User: The target is chorismate mutase from the Terrabacteria group: MNNLRVHAVRGATTTKEDSEQEVLKETKRLLESVCDRNQITDEHQVISIFFTTTKDLQSCFPARAARKLGWTNTALMCAQEIDVEGAITKCIRIMIHYYSHLNHKPEPVYLNEAQSLRPDLNK

The starting antibody Fv, numbered sequentially along each chain, is: VH: QVQLQQSGPRLVRPSQTLSLTCAISGDSVSDTEDYWSWIRQSPSRGLEWLGRTYYNGKWWNDYAVSVKSRITVNPDTSRNQFTLQLNSVTPEDTALYYCARDGGTEDRVTFYYWGQGTLVTVSS VL: QSALTQPASVSGSPGQSITISCTGTSSDIGKWDIVTWYQQHPDKAPKVLLYYVDNRLSGVSSRFSGSKSGNTASLTISGLQAEDQADYHCSSFATGYLYVFGGGTKLTVL

Co-folded model of the target and the binder:
């Protein structure tokens, strides 16, 4: 009967600058890519989305991109990423908890400059 | 505090294999947060990144195109070190060799920690 | 030849400003904002000055600044001091998840 289980997937991207337009655009692109790669087609599959930004992104909450995509009932939380010297800048990270079938294998998505964080994913 | 200590022969004959070791203290070679690189420096080419090894579920390698056919970078978890092997050397491989730690999987600190350097001469 | 092009040398007098260029291609500097600048004094390993184009490492003087336009990154040193005399290197992330370096620039303080 119940072939569903909880999965988690990560994603990350970067913006060219700290602006509302850039943050919303890149967060939307990241959300769409992660959902496409993981067959997340219905908001009811999604339990929660956690967003972080690096300290240099202060123009808006990235979670607004999910609301603009019509995700009005999903639990969303934004936080600032820990400020480690030398870490990637202008970076937006997400973590999605969602339901999928038992055999589903989460496929993380790293876009723009964030691709440098997971060089193993393109081998 | 992370420290990198290099060792290995300073003279290698042409066509032989250059082998260097980088011992790590204050960190673990198998830490999923860290990348371990070899970089060399010569008057004619300046700094040249050669390759790296890192652990993320398994051991991975990336090598510069210019040396990809001749290079191997290996971890040694039991001794907490990593090695460079460069096969079929020529005098053009004469350089000052550095090991370096490059950021981790989720963080990036490009070549922040360096070994002391080992000048390797390739000649008859 | 190095993958990134830097001038072989630059010079300036104390108190002046100088700029060192680092020119690559659309597959490295033109694509990625992962540019690092290093200072190297004789007989020492390079040390990071700037990362991600324009972010200063802790303890690096505000006289050092960075920028990027198109395929060219630049390091600017204002208020030049004798201790700034050193070699300067740039690096960039490149397509294929590799790193490339410039040929280095010798800065002479007159």
């Amino acid at each position: 009967m119940n072939n569903l289980r909880v999965h988690a997937v990560r994603g990350a991207t970067t913006t060219k600058e700290d602006s509302e337009q850039e943050v919303l655009k890149e967060t939307k692109r990241l959300l769409e890519s992660v959902c496409d790669r993981n067959q997340i087609t219905d908001e009811h599959q999604v339990i929660s989305i956690f967003f972080t930004t690096t300290k240099d992104l202060q123009s808006c909450f990235p979670a607004r991109a999910a609301r603009k995509l019509g995700w009005t009932n999903t639990a969303l939380m934004c936080a600032q990423e820990i400020d480690v010297e030398g870490a990637i800048t202008k970076c937006i990270r997400i973590m999605i908890h969602y339901y999928s079938h038992l055999n589903h294998k989460p496929e993380p998505v790293y876009l723009n400059e964030a691709q440098s964080l997971r060089p193993d994913l393109n081998k | 505090q992370v420290q990198l200590q290099q060792s290995g022969p300073r003279l290698v004959r042409p066509s032989q294999t250059l082998s260097l070791t980088c011992a790590i203290s204050g960190d673990s070679v198998s830490d999923t947060e860290d990348y371990w690189s070899w970089i060399r420096q010569s008057p004619s080419r300046g700094l040249e990144w050669l390759g790296r090894t890192y652990y993320n579920g398994k051991w991975w390698n990336d090598y510069a195109v210019s040396v990809k056919s001749r290079i191997t970078v290996n971890p040694d978890t039991s001794r907490n070190q990593f090695t460079l092997q460069l096969n079929s050397v020529t005098p053009e491989d004469t350089a000052l060799y550095y090991c370096a730690r490059d950021g981790g999987t989720e963080d990036r600190v490009t070549f922040y920690y360096w070994g002391q350097g080992t000048l390797v001469t390739v000649s008859s | 030849q190095s993958a990134l092009t830097q001038p072989a040398s630059v010079s300036g007098s104390p108190g002046q400003s100088i700029t060192i260029s680092c020119t690559g291609t659309s597959s490295d500097i033109g694509k990625w904002d992962i540019v690092t600048w290093y200072q190297q004094h004789p007989d020492k390993a390079p040390k990071v000055l700037l990362y991600y184009v324009d972010n200063r490492l802790s303890g690096v003087s505000s006289r050092f600044s960075g920028s990027k336009s198109g395929n060219t990154a630049s390091l600017t040193i204002s208020g030049l001091q004798a201790e700034d005399q050193a070699d300067y290197h740039c690096s960039s992330f490149a397509t294929g998840y590799l790193y490339v370096f410039g040929g280095g620039t010798k800065l002479t303080v007159l």

Advisor: Every structure and binding outcome here is predicted, not measured.

User: How does the mutant with heavy-chain D107N/light-chain W32N fare?

Advisor: Predicted affinity falls. In the starting design, heavy-chain Asp107 rests against target Ala87 and light-chain Trp32 against target Glu113. The mutant has no reliable pose, and neither mutation can be blamed separately. The start remains the incumbent.

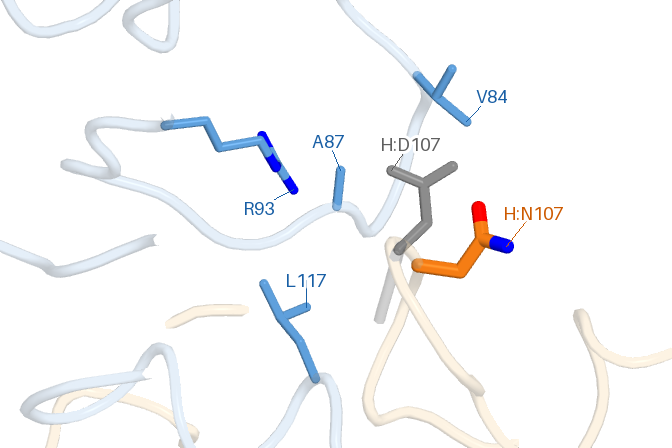
Heavy-chain D107N is shown near target Ala87 and Arg93, with the old side chain gray, the new one orange and target residues blue. Dashes in these pictures mark polar contacts in a single prediction; the description keeps to bonds found in a majority of the models.

User: What about light-chain Y52S?

Advisor: It comes out behind in the prediction. Light-chain Tyr52 lies against Ala87, Ile88 and Thr89 in a target loop. Serine is probably too small and polar to cover that patch, though its placement is uncertain.

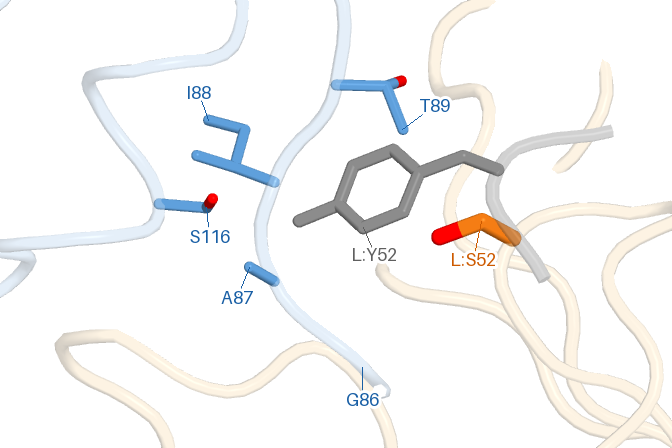
Light-chain Y52S is shown with target Ala87, Ile88 and Thr89.

User: And light-chain Y97K?

Advisor: Predicted affinity falls sharply. Light-chain Tyr97 hydrogen-bonds to target Gln115 and Asn122 while packing against both and Pro119. The mutant cannot be placed confidently, but a flexible, charged lysine seems unlikely to replace both ring and hydroxyl.

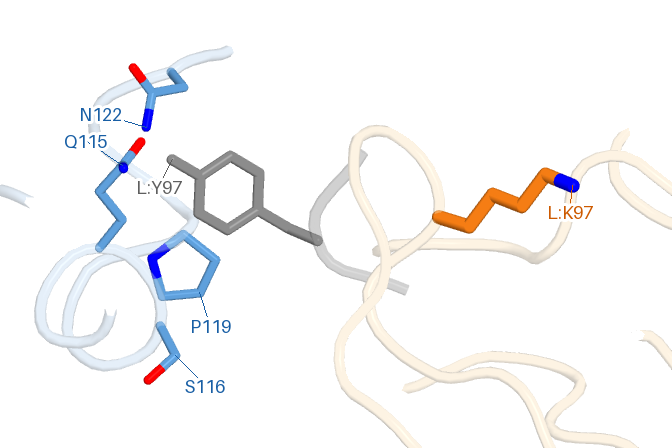
Light-chain Y97K is overlaid on the incumbent's pose near target Gln115, Pro119 and Asn122.

User: What happens with heavy-chain W60K/light-chain W32T?

Advisor: The pair is predicted to diminish binding greatly. Heavy-chain Trp60 leans on target Asp120 and Lys123, and light-chain Trp32 on target Glu113. Removing two broad rings plausibly costs packing at both sites, although the new contacts are unresolved.

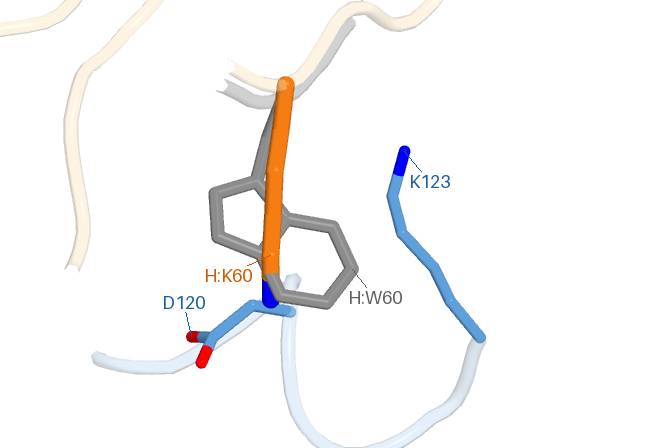
Heavy-chain W60K is overlaid on the incumbent's pose beside target Asp120 and Lys123.

User: And heavy-chain Y35W/light-chain W32N?

Advisor: This mutant comes out far behind in the prediction. It enlarges the heavy-chain ring touching target Pro119 and removes the light-chain ring touching target Glu113. No dependable pose emerges, and the two effects cannot be separated here.

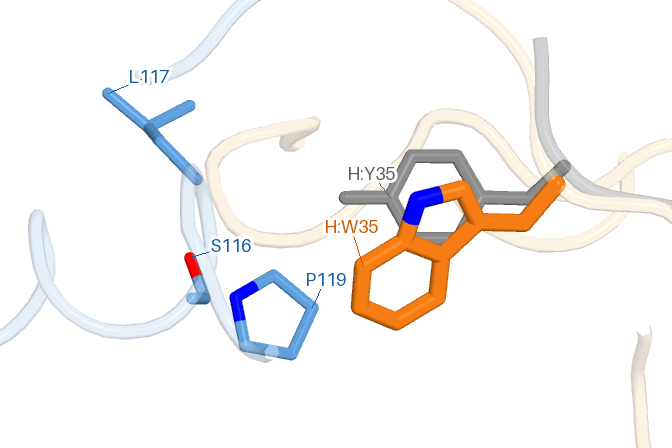
Heavy-chain Y35W is overlaid on the incumbent's pose near target Leu117 and Pro119.

User: How about heavy-chain W60K/light-chain W32S?

Advisor: Predicted affinity falls steeply, with no trustworthy pose. The tryptophans against target Asp120, Lys123 and Glu113 are again gone, and serine in place of threonine does not rescue the combination.

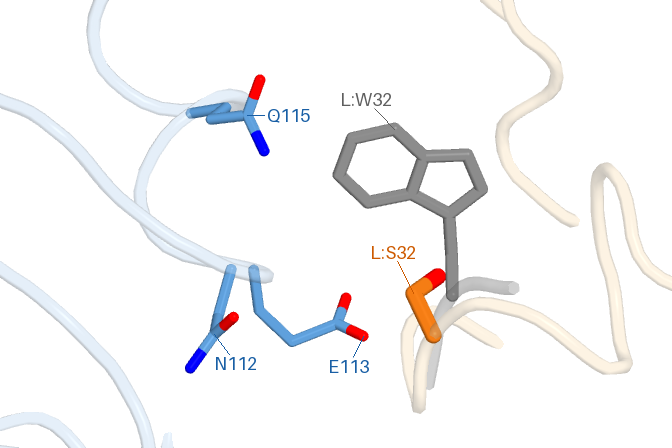
Light-chain W32S is overlaid on the incumbent's pose near target Glu113 and Gln115.

User: What does light-chain W32H/N55Q do?

Advisor: It is predicted to diminish binding, so the start stays. Histidine offers target Glu113 a smaller ring, while light-chain Asn55 only grazes target Thr89. Reduced packing is a possible cause, but the pose is uncertain and neither mutation is isolated.

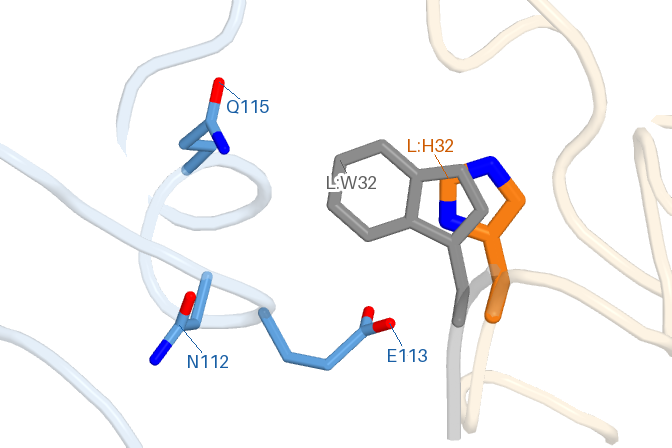
Light-chain W32H appears with target Asn112, Glu113 and Gln115.

User: And heavy-chain D107Y?

Advisor: Predicted affinity rises, making this the incumbent. The aspartate touches target Ala87, whereas the tyrosine lies against target Arg93. Aromatic rings pair well with arginine's flat, charged group, and the added packing surface may explain the gain.

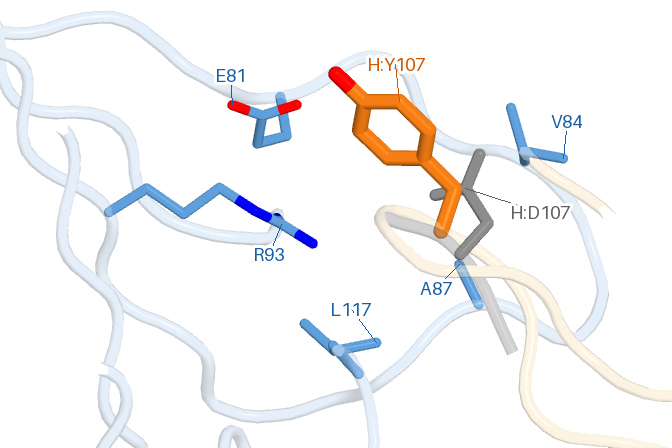
Heavy-chain D107Y appears with target Val84, Ala87 and Arg93.

User: What about light-chain I34V?

Advisor: It comes out far behind the new incumbent in the prediction. Light-chain Ile34 only brushes target Glu113 and Ser116, yet removing one carbon leaves no reliable pose. The contacts do not explain so large a loss.

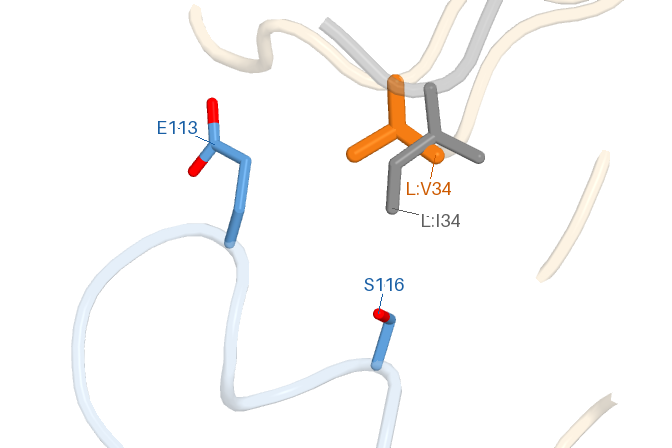
Light-chain I34V is shown beside target Glu113 and Ser116.

User: How does heavy-chain E106Q/V109L fare?

Advisor: Predicted affinity falls sharply. Heavy-chain Glu106 forms a salt bridge with target Arg10 and a backbone hydrogen bond to target Arg93, while heavy-chain Val109 skims target Gly86. Neutral glutamine cannot keep the bridge, but leucine may also contribute, and the mutant's geometry is unresolved.

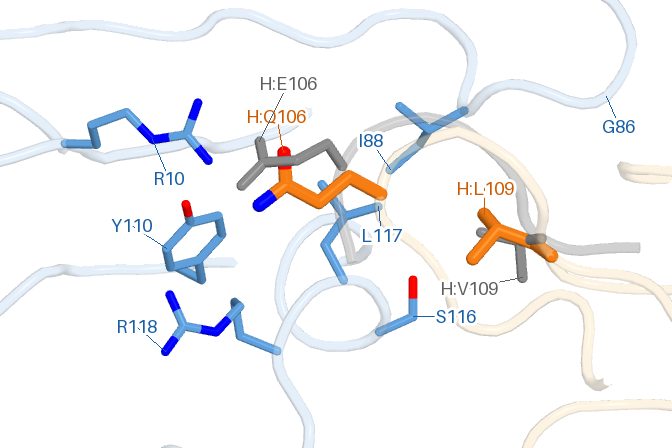
Heavy-chain E106Q/V109L is shown with target Arg10, Gly86 and Tyr110.

User: And heavy-chain T105D/light-chain I34V?

Advisor: Together they are predicted to diminish binding greatly. Heavy-chain Thr105 lightly touches target Leu117 and Arg118, and the aspartate cannot be placed reliably. Light-chain I34V alone already causes a large drop, so this says little about heavy-chain T105D.

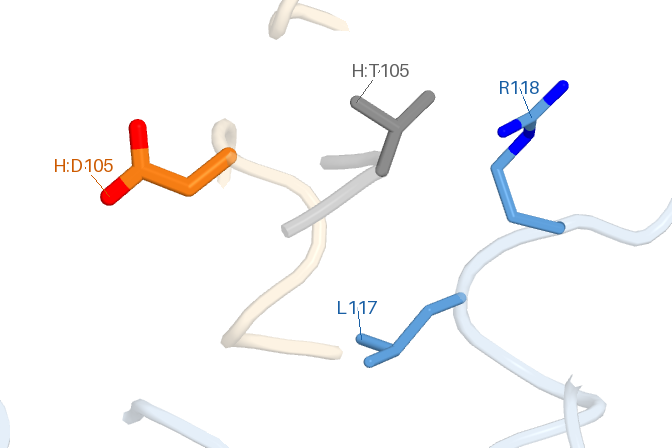
Heavy-chain T105D is overlaid on the incumbent's pose beside target Leu117 and Arg118.

User: What comes of heavy-chain G57D/light-chain Y52I?

Advisor: It comes out ahead in the prediction, and both mutations carry forward. Light-chain Ile52 keeps the packing against target Ile88 and Thr89 but gives up Ala87, suggesting that nonpolar bulk suffices without a ring. Heavy-chain position 57 has no stable target contact before or after. Neither mutation earns the credit alone.

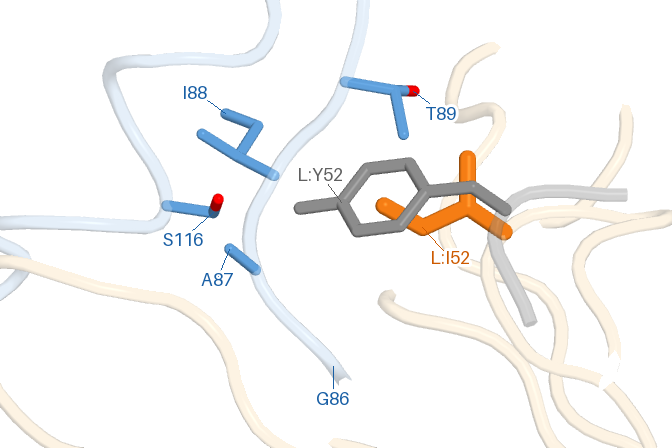
Light-chain Y52I appears with target Ala87, Ile88 and Thr89.

User: And heavy-chain Y107W?

Advisor: Predicted affinity is essentially unchanged, so the incumbent keeps tyrosine. Tryptophan trades packing against target Arg93 for glancing contacts with target Gly86, Ala87, Ile88 and Leu117. The larger ring apparently adds nothing overall.

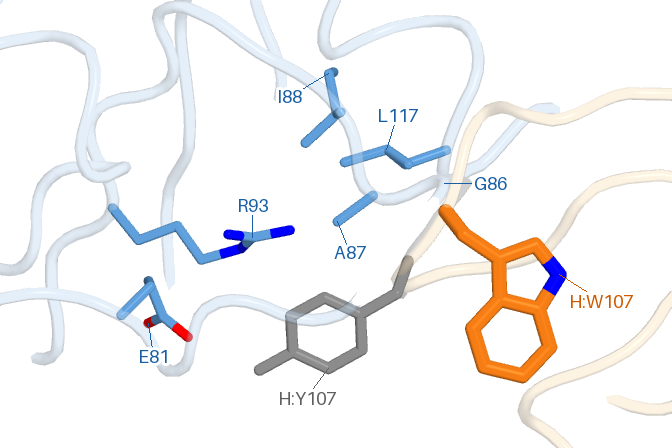
Heavy-chain Y107W is shown among target Gly86, Ile88, Arg93 and Leu117.

User: What about heavy-chain N56T/light-chain R56Y?

Advisor: This mutant is predicted to boost binding and becomes the incumbent. Heavy-chain Thr56 retains asparagine's hydrogen bond to target Asp120 and adds packing against it. That may help, although heavy-chain Asp57 now sits near the same negative charge. Light-chain position 56 makes no steady target contact either way, but an indirect contribution remains possible.

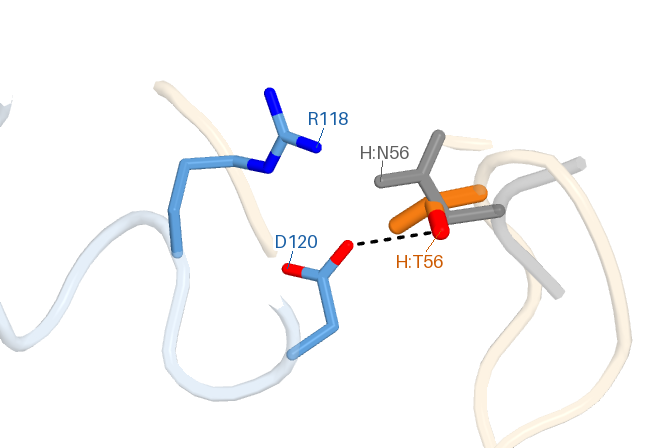
Heavy-chain N56T appears beside target Arg118 and Asp120.

User: How does heavy-chain Y35W do alone?

Advisor: Predicted affinity rises, and the mutation is kept. Tyrosine's hydrogen bond to the backbone of target Ser116 disappears, but tryptophan covers target Leu117 as well as Pro119, a nonpolar patch that plausibly suits a broader ring. Heavy-chain Tyr107 also gains contact with target Gly86, while light-chain Trp32 loses target Gln115. The earlier loss with this mutation may therefore reflect light-chain W32N or the different background.

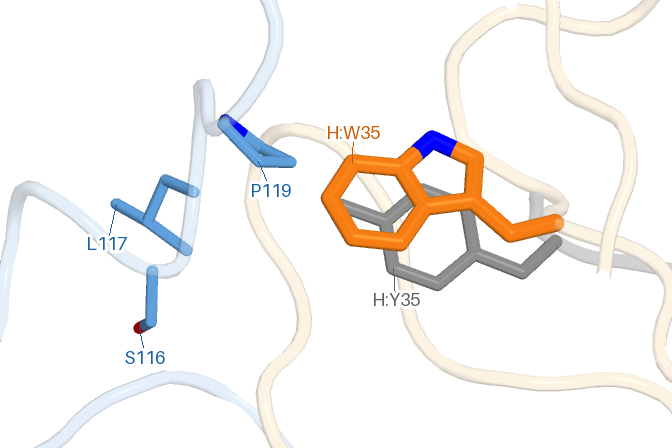
Heavy-chain Y35W appears with target Ser116, Leu117 and Pro119.

User: And light-chain Y51N?

Advisor: It comes out far behind in the prediction. This framework tyrosine hydrogen-bonds to the backbone of target Gly86 and Ala87 and presses against Gly86. Asparagine keeps only the Gly86 bond. Heavy-chain Glu106 gains hydrogen bonds, but heavy-chain packing against target Val84, Leu117 and Arg118 is lost, suggesting that the tyrosine helps seat the wider interface.

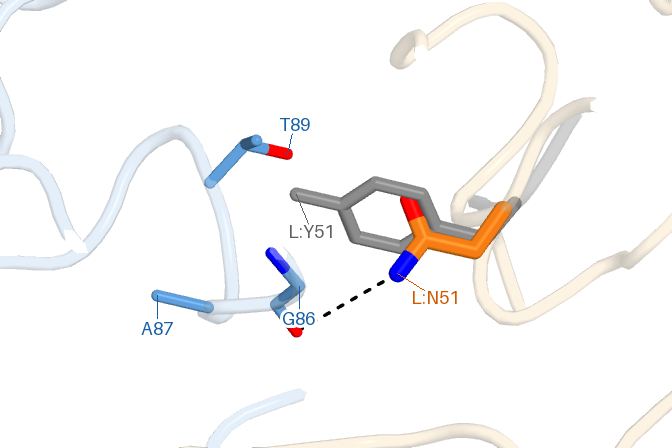
Light-chain Y51N is shown with target Gly86, Ala87 and Thr89.

User: What does heavy-chain W35Q/R108F do?

Advisor: Predicted affinity falls, and the incumbent stands. Heavy-chain Gln35 loses target Leu117 and scarcely reaches Pro119. Heavy-chain Arg108 hydrogen-bonds to the backbone of target Gly86 and Ser116 and packs against Ile88 and Ser116, whereas phenylalanine lies along target Val84, Glu85 and Gly86 without those bonds. Heavy-chain Glu106 gains hydrogen bonds but loses its salt bridge to target Arg93. Either mutation could be responsible.

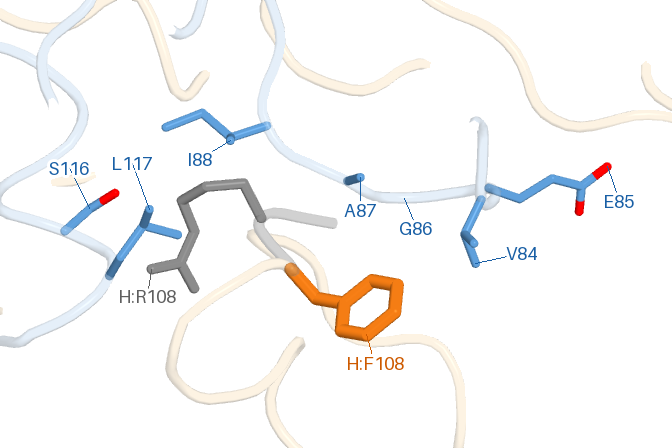
Heavy-chain R108F appears with target Val84, Glu85, Gly86, Ile88 and Ser116.

User: Which design ranks best overall?

Advisor: The one with heavy-chain Y35W/N56T/G57D/D107Y and light-chain Y52I/R56Y. It comes out far ahead of the start in the prediction, with a confidently modelled interface.

Its sequence is: VH: QVQLQQSGPRLVRPSQTLSLTCAISGDSVSDTEDWWSWIRQSPSRGLEWLGRTYYTDKWWNDYAVSVKSRITVNPDTSRNQFTLQLNSVTPEDTALYYCARDGGTEYRVTFYYWGQGTLVTVSS VL: QSALTQPASVSGSPGQSITISCTGTSSDIGKWDIVTWYQQHPDKAPKVLLYIVDNYLSGVSSRFSGSKSGNTASLTISGLQAEDQADYHCSSFATGYLYVFGGGTKLTVL

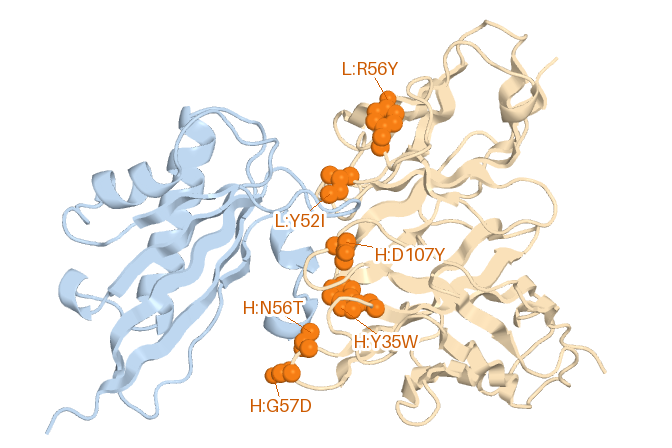
The final complex shows the target in pale blue and the binder in pale orange, with side chains that differ from the start as orange spheres.

User: What does this target want from a binder?

Advisor: The predictions favor broad aromatic side chains along the target stretch from Glu113 to Lys123: tryptophan at heavy-chain 35 and tyrosine at light-chain 97. Tryptophans at heavy-chain 60 and light-chain 32, and threonine at heavy-chain 56, also look useful, though only paired mutations support them.

Around the target loop from Val84 to Thr89, they favor tyrosine at light-chain 51, nonpolar bulk at light-chain 52, an aromatic at heavy-chain 107 and probably arginine at heavy-chain 108. Acidic residues supply the modelled salt bridges: heavy-chain Glu106 to target Arg10 and Arg93, and the untested heavy-chain Asp62 to target Lys123.

The predictions argue against replacing interface rings with small polar residues or lysine, against shortening light-chain Ile34 despite its sparse contacts, and, less certainly, against neutralizing heavy-chain Glu106.